Side-chain substitutions in a minibinder against a protochlorophyllide reductase subunit B-like domain

A protein surface that mixes nonpolar side chains with charged groups and exposed backbone poses a double problem: a binder must shield the greasy parts from water without leaving buried polar groups short of partners. The site studied here was of this kind. It belonged to a light-independent protochlorophyllide reductase subunit B-like C-terminal domain-containing protein from Candidatus Omnitrophota, and the binder was a 76-residue miniprotein. All structures and binding outcomes were predicted from modelled interfaces, and none was measured.

Target sequence: MSEITWGKEVEVKFKQMLEKIPTVLRPIAQEKVGKRAEKFAQEAGRLKITERDMVDAFFAETPGGFHGPMKVDMESLGIDYTKYGYERDEWKKMFGIK

Starting binder sequence: NNPYYYGSSMAGLFLHEAVDQLKALIAREGKDSAAAQKLISQLREVARMIRRFIEANGEVAEDEYEAYRALVEATN

Backbone model:
């Protein structure tokens, strides 16, 4: 069985997300999120990690209190997590913040 | 408080694993070793970032607060 690898553009986004994390924690984040994303690809029978796998992995590994800030970071990098069923923070829309 | 809180807010993502790695390092090399003291210093800075996040937002998830407390205890 061939090794599961990152889609080229998805890996760039993954590394950009890791840059939002303090340096001391990056190796831990890279391992835990990376392994979870690989697990999602493997469970789907795919050899490539997709943007969906990466997003699902971040939400699965991120404590709930940090989902809001994580959504902001994803938005700043052009990662549209709503494509995968995650909701935007509705209070931003209610107060006219875009 | 700005509802669009930015920056180092993801600092809390992996606290339990970081605490476990610190404890293992201390057990292996001693708390006074150069490596352990460097990691303690780095994790204290993360704890300060999380404390500022909590103070700015007023609420955090229970699991995040528990992880923060474990970090503070492990670095004292």
């Amino acid at each position: 069985m061939s090794e599961i690898t990152w889609g080229k553009e998805v890996e760039v986004k993954f590394k950009q997300m890791l840059e939002k994390i303090p340096t001391v924690l990056r190796p831990i984040a890279q391992e835990k999120v990376g392994k979870r994303a690989e697990k999602f690809a493997q469970e789907a029978g795919r050899l490539k990690i997709t943007e969906r796998d990466m997003v699902d992995a971040f939400f699965a590994e991120t404590p709930g209190g940090f989902h809001g800030p994580m959504k902001v970071d994803m938005e700043s990098l052009g990662i549209d997590y709503t494509k995968y069923g995650y909701e935007r923070d509705e209070w931003k829309k209610m107060f006219g913040i875009k | 408080n700005n509802p669009y809180y930015y920056g180092s807010s993801m600092a809390g993502l992996f606290l339990h694993e970081a605490v476990d790695q610190l404890k293992a390092l201390i057990a292996r090399e001693g708390k006074d070793s150069a490596a352990a003291q460097k990691l303690i210093s780095q994790l204290r800075e993360v704890a300060r970032m999380i404390r500022r996040f909590i103070e700015a937002n007023g609420e955090v998830a229970e699991d995040e607060y528990e992880a923060y407390r474990a970090l503070v205890e492990a670095t004292n």

Each mutant was made from, and compared with, the running best, which was initially the starting binder. All substitutions were in the binder.

1. S9→F and M10→F altered adjacent loop residues. S9 had grazed target F66 and P69, while M10 had rested against target M17, I21, M70 and D73. The resulting mutant was predicted to bind about as tightly as the running best, which was retained. In a shifted pose, F9 met target F66, F10 added target K20 and F58, and binder E64 hydrogen-bonded to the backbone of target G65. The rearrangement may have offset the value of the added contacts.

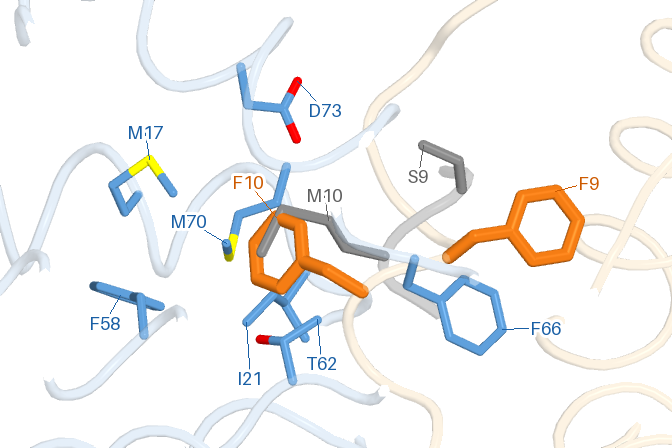
S9→F and M10→F are shown near target M17, I21, F58, F66 and M70, with old side chains gray, new ones orange and target residues blue. Each close-up shows one of several predicted models, with close polar atoms joined by dashes; the discussion ignores those that don't recur across predictions.

2. P3→V changed a loop residue with no persistent target contact, and D63→R a helix 3 residue that had brushed target P63 and G64. The substitutions reduced predicted affinity. No reliable pose emerged, so the charge reversal was only a possible cause, as was the loss of proline's rigidity.

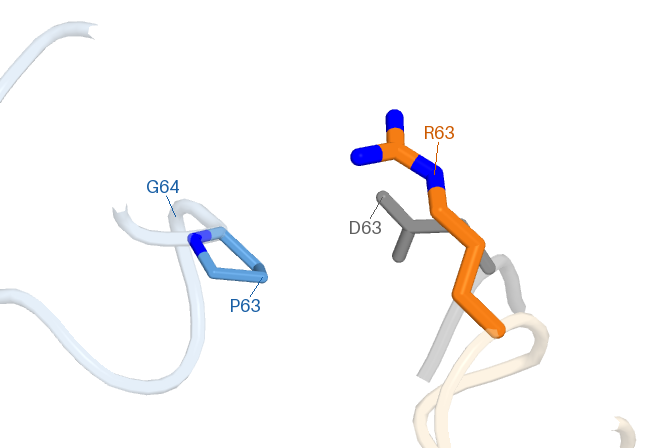
D63→R is shown beside target P63 and G64.

3. Y4→F and F14→L were both loop substitutions. Y4 had lightly touched target W91, and F14 had lain against target I28, A29 and K32. This mutant's computed binding was weaker than that of the running best. Its placement was uncertain, and the effects of the lost hydroxyl and the lost ring could not be separated.

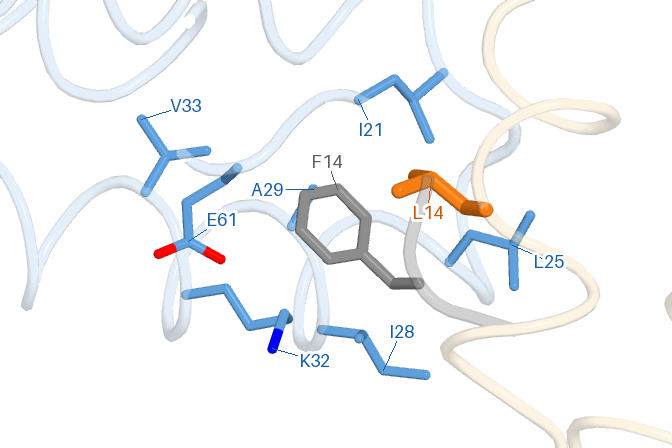
F14→L is shown near target I28, A29, K32 and V33.

4. A61→L enlarged a loop residue that had skimmed target G65, and E64→F replaced a helix 3 residue that had leaned on target F66. Swapped into the running best, the pair impaired predicted binding. No dependable structure was obtained, but two bulkier side chains may have crowded this stretch of the target.

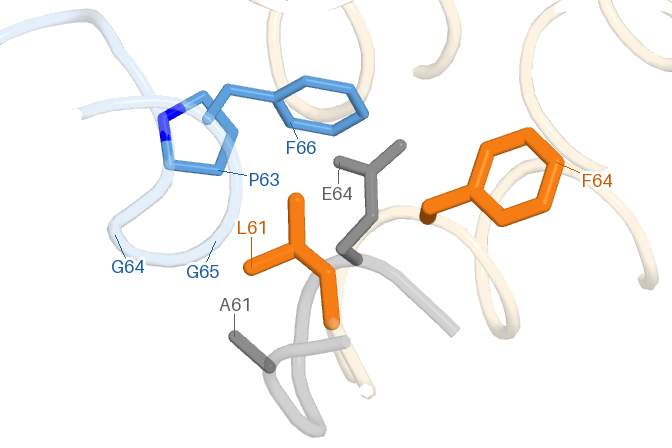
A61→L and E64→F are overlaid on the earlier pose, beside target P63, G64, G65 and F66.

5. L15→V shortened a helix 1 residue that had made no consistent contact with the target. Predicted binding improved, and the mutant became the running best. V15 only grazed target L25, but binder Y5 now settled against target G68, P69 and V72. The benefit was therefore probably indirect, with the smaller side chain letting the preceding loop sit differently.

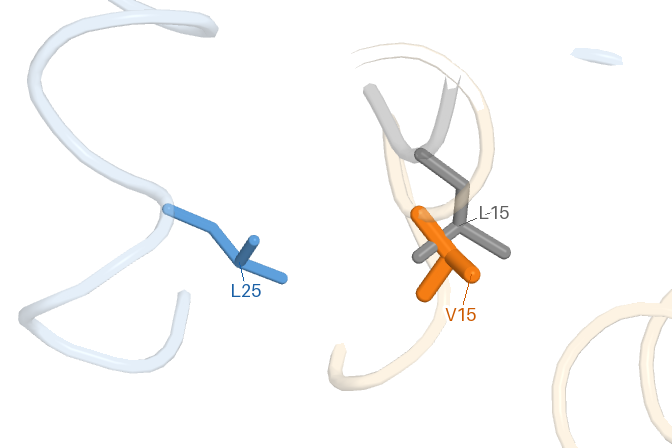
L15→V is shown beside target L25.

6. G12→P replaced a loop glycine in slight contact with target F66. With this substitution, the binder's modelled hold on the target loosened, and its position was poorly defined. Proline adds bulk and restricts the backbone, either of which could have disturbed a loop shaped around glycine.

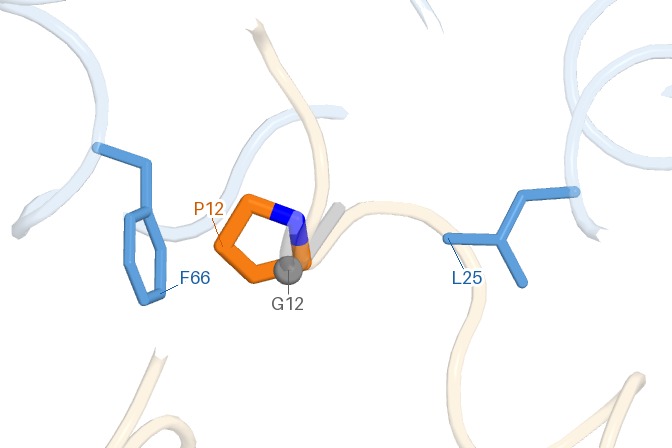
G12→P is shown with target L25 and F66.

7. G12→V changed the same glycine near target F66, while M49→V shortened a helix 2 residue that had covered target P22. The result was predicted to be a far looser binder than the running best. With no trustworthy pose, crowding at position 12 and lost reach at position 49 both remained plausible causes.

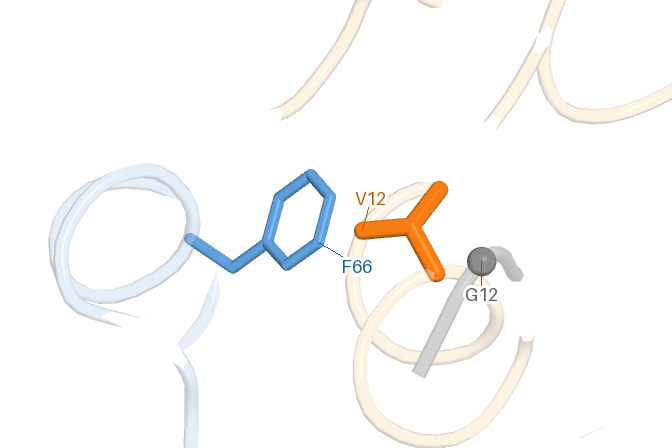
G12→V is shown beside target F66.

8. Q42→I replaced a helix 2 glutamine that had lain against target V24. The substitution greatly reduced predicted affinity and left the binding geometry unresolved. Although isoleucine might seem a natural partner for valine, its branching near the backbone may have fitted less well than glutamine's flexible, polar-tipped chain.

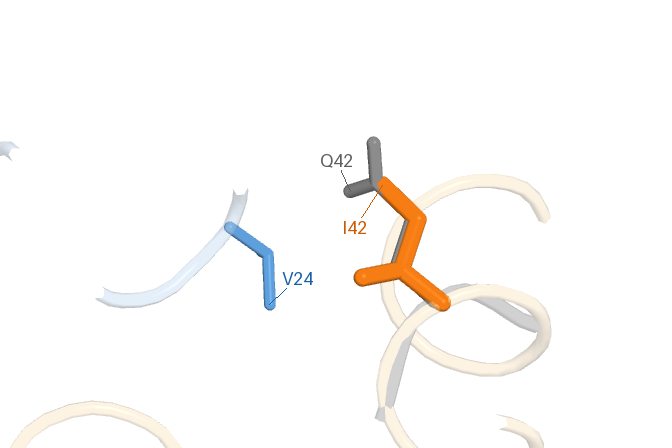
Q42→I is overlaid on the earlier pose, beside target V24.

9. F14→R replaced the loop ring that, in the running best, contacted target I28, A29, K32, V33 and E61. This mutant's computed binding was far weaker, and no convincing complex was found. A long cationic side chain was probably ill suited to a largely nonpolar patch beside target K32, despite the nearby glutamate.

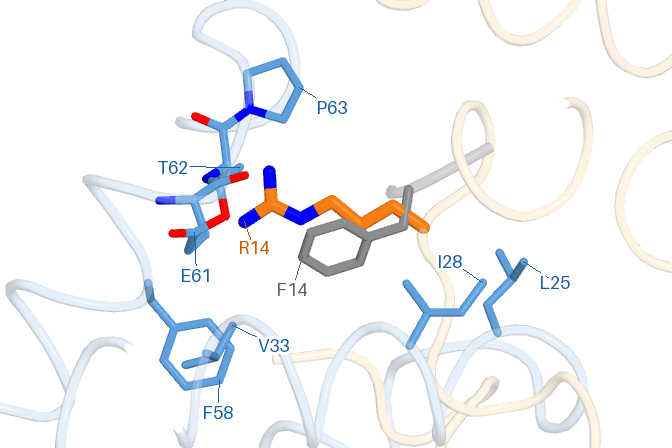
F14→R is overlaid on the earlier pose, near target I28, V33, F58 and E61.

10. Y5→M removed the loop ring lying on target G68, P69 and V72, and Q42→V changed the helix 2 partner of target V24. Introduced into the running best, they severely impaired predicted binding. The mutant could not be placed reliably. The result was consistent with β-branching being unfavorable at position 42, although loss of the tyrosine may also have mattered.

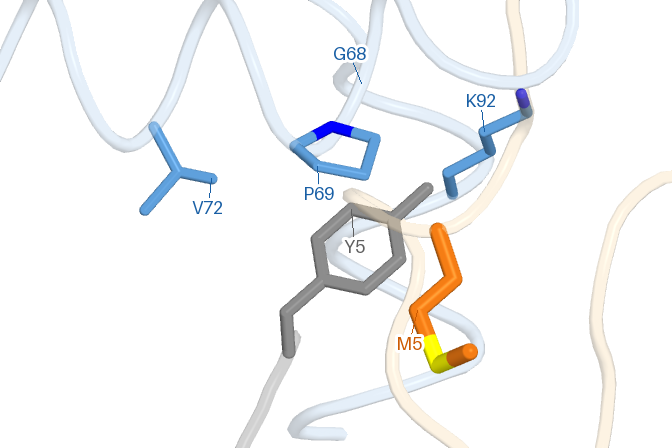
Y5→M is overlaid on the earlier pose, near target G68, P69, V72 and K92.

11. D63→W replaced a helix 3 aspartate that, in the running best, contacted target G65 and F66 and hydrogen-bonded to the G65 backbone. Predicted binding suffered. W63 lay against target P63 and F66 without that bond, while binder Y5 lost target G68 and binder M10 lost target P69 and D73. The indole apparently could not replace a small hydrogen-bond acceptor, and its bulk may have unsettled the loop contacts.

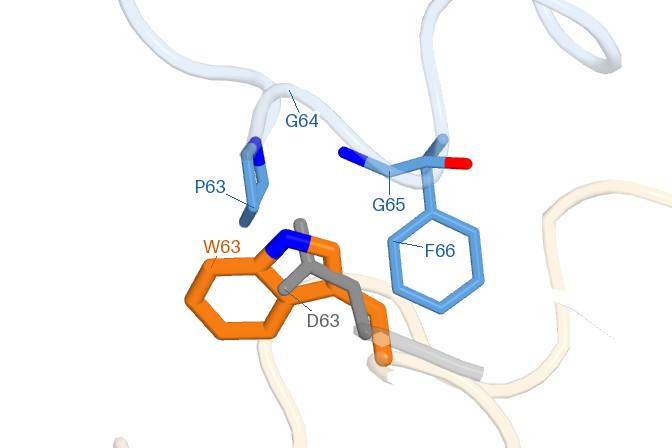
D63→W is shown with target P63, G64, G65 and F66.

12. Y5→N replaced the ring on target G68, P69 and V72, and D63→V the aspartate bonded to target G65. With both, the modelled hold on the target loosened. N5 made no lasting contact, V63 touched target G65 and F66 without a hydrogen bond, and binder A61 slipped off target G65. Either the missing ring or the missing bond could have been responsible.

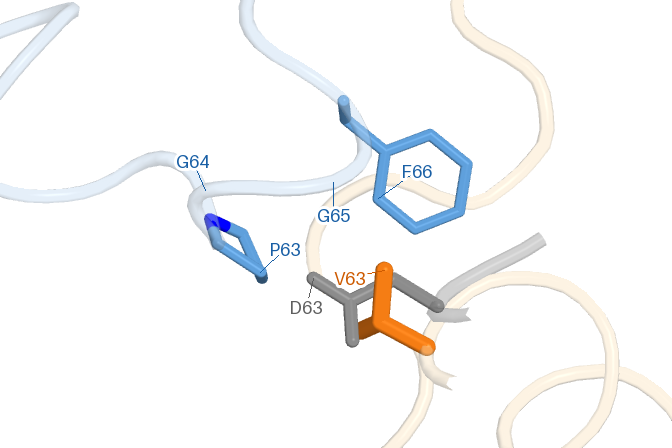
D63→V is shown with target P63, G64, G65 and F66.

13. G12→M put a long, flexible side chain on the loop glycine bordering target F66. The mutant was predicted to be a looser binder than the running best, and it adopted no clear pose. Taken with the proline and valine mutants, this suggested that position 12 had little room or needed glycine's backbone freedom.

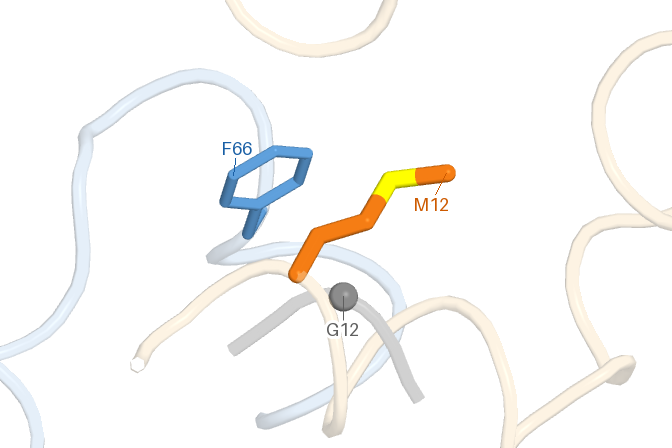
G12→M is shown beside target F66.

14. V46→L lengthened a helix 2 residue seated on target P22. The substitution sharply reduced predicted affinity. No contacts could be assigned with confidence, but so large an effect from so conservative a change suggested a close steric fit at this position.

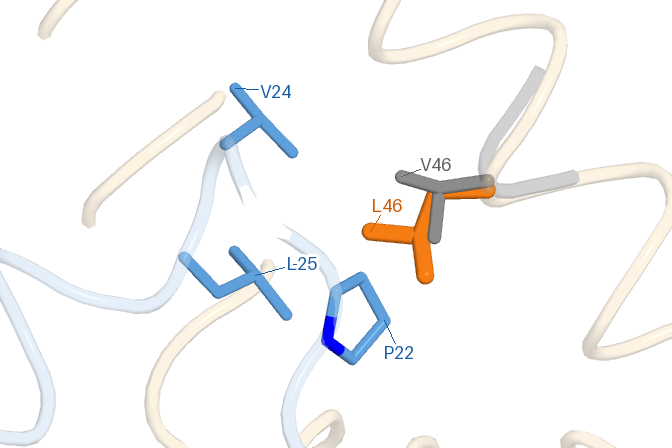
V46→L is shown with target P22, V24 and L25.

15. F14→G removed the loop side chain that had contacted target I28, A29, K32, V33 and E61. Computed binding was stronger than that of the running best, and the substitution was carried forward. G14 only brushed target L25 and I28, but the pose shifted: binder M10 reached target F58, binder L13 met target A29, and binder E17 formed a salt bridge with target K32. Binder M10, A61 and D63 lost contact with target P69, G65 and F66, respectively. Removing the side chain may have allowed a seating that phenylalanine, leucine and arginine did not.

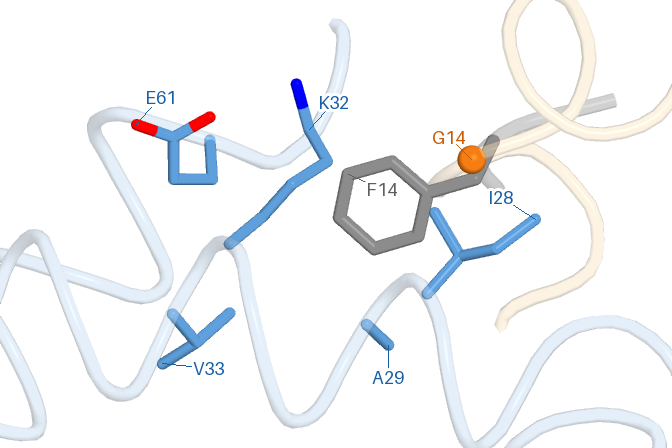
F14→G is shown with target I28, A29, K32, V33 and E61.

16. N2→I changed a loop residue that had grazed target W91, and A18→R a helix 1 residue in marginal contact with target L25 and I28. Swapped into the running best, they strongly impaired predicted binding. The pose was indeterminate. A bulky charge facing nonpolar residues was a plausible cause, but it was not tested alone.

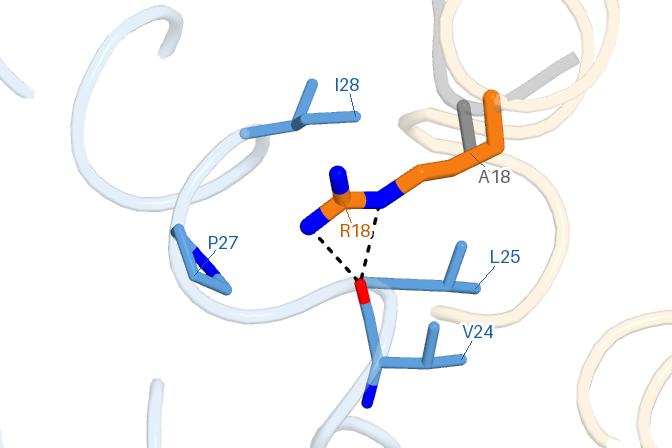
A18→R is shown with target V24, L25, P27 and I28.

17. E17→D shortened the helix 1 residue that had touched target I28 and formed a salt bridge with target K32. E64→V replaced a helix 3 glutamate lying on target G65 and F66. Predicted binding improved greatly, and both substitutions were kept. D17 and V64 had the same partners as before, salt bridge included, so the contacts did not explain the gain. A less flexible ion pair or a nonpolar neighbor for target F66 may have helped, but neither was isolated.

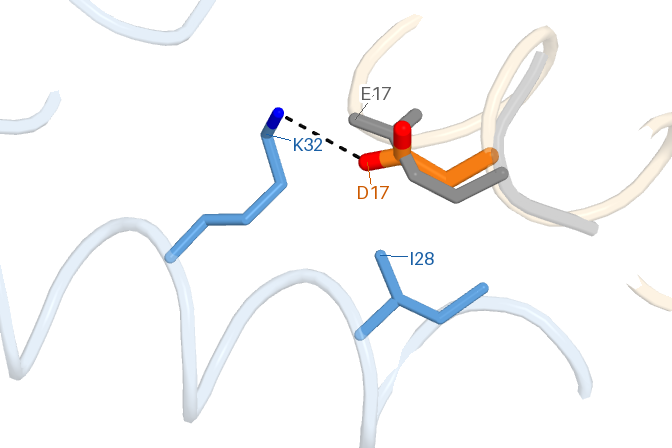
E17→D is shown with target I28 and K32.

The best design overall carried F14→G, L15→V, E17→D and E64→V. It was predicted to bind far better than the starting binder, and its interface was modelled with confidence.

Final binder sequence: NNPYYYGSSMAGLGVHDAVDQLKALIAREGKDSAAAQKLISQLREVARMIRRFIEANGEVAEDVYEAYRALVEATN

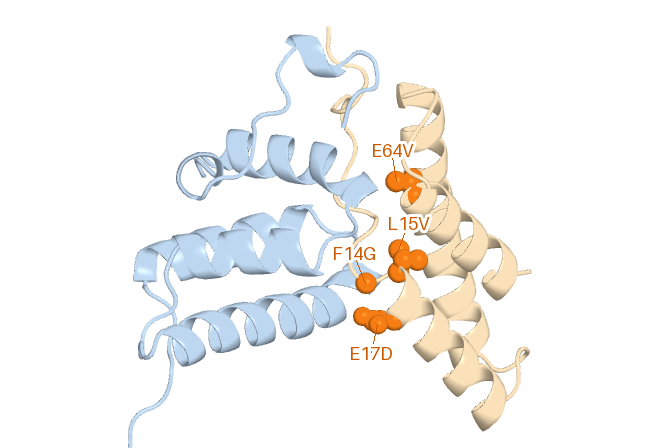
The final complex is shown with the target pale blue, the binder pale orange and the side chains that differ from the start as orange spheres.

Overall, the predictions favored closely fitted nonpolar contacts supported by a few polar ones. In the binder's loop, M10 lay among target M17, K20, I21, F58, M70 and D73, while L13 covered target A29, V33, F58, E61 and T62. Binder Y5 touched target G68 and hydrogen-bonded to target D89. On helix 2, glutamine was favored at position 42, against target V24, and valine at position 46, against target P22 and L25, with binder L43 and M49 alongside. Binder I50, F53, V64 and A67 gave target F66 a nonpolar surround. Short acidic side chains served at position 17, pairing with target K32, and at position 63, bonding to the backbone of target G64 and G65.

The predictions also favored small residues where the loop entered helix 1: glycine at positions 12 and 14, and valine at 15. They disfavored added bulk at 12 and 46, arginine at 14, β-branching at 42 and replacement of the aspartate at 63. Arginine at 18 and loss of the ring at 5 were also suspect, although each was seen only alongside another substitution. Against this target, enlarging a side chain generally lowered predicted affinity, whereas every substitution that was kept made one smaller.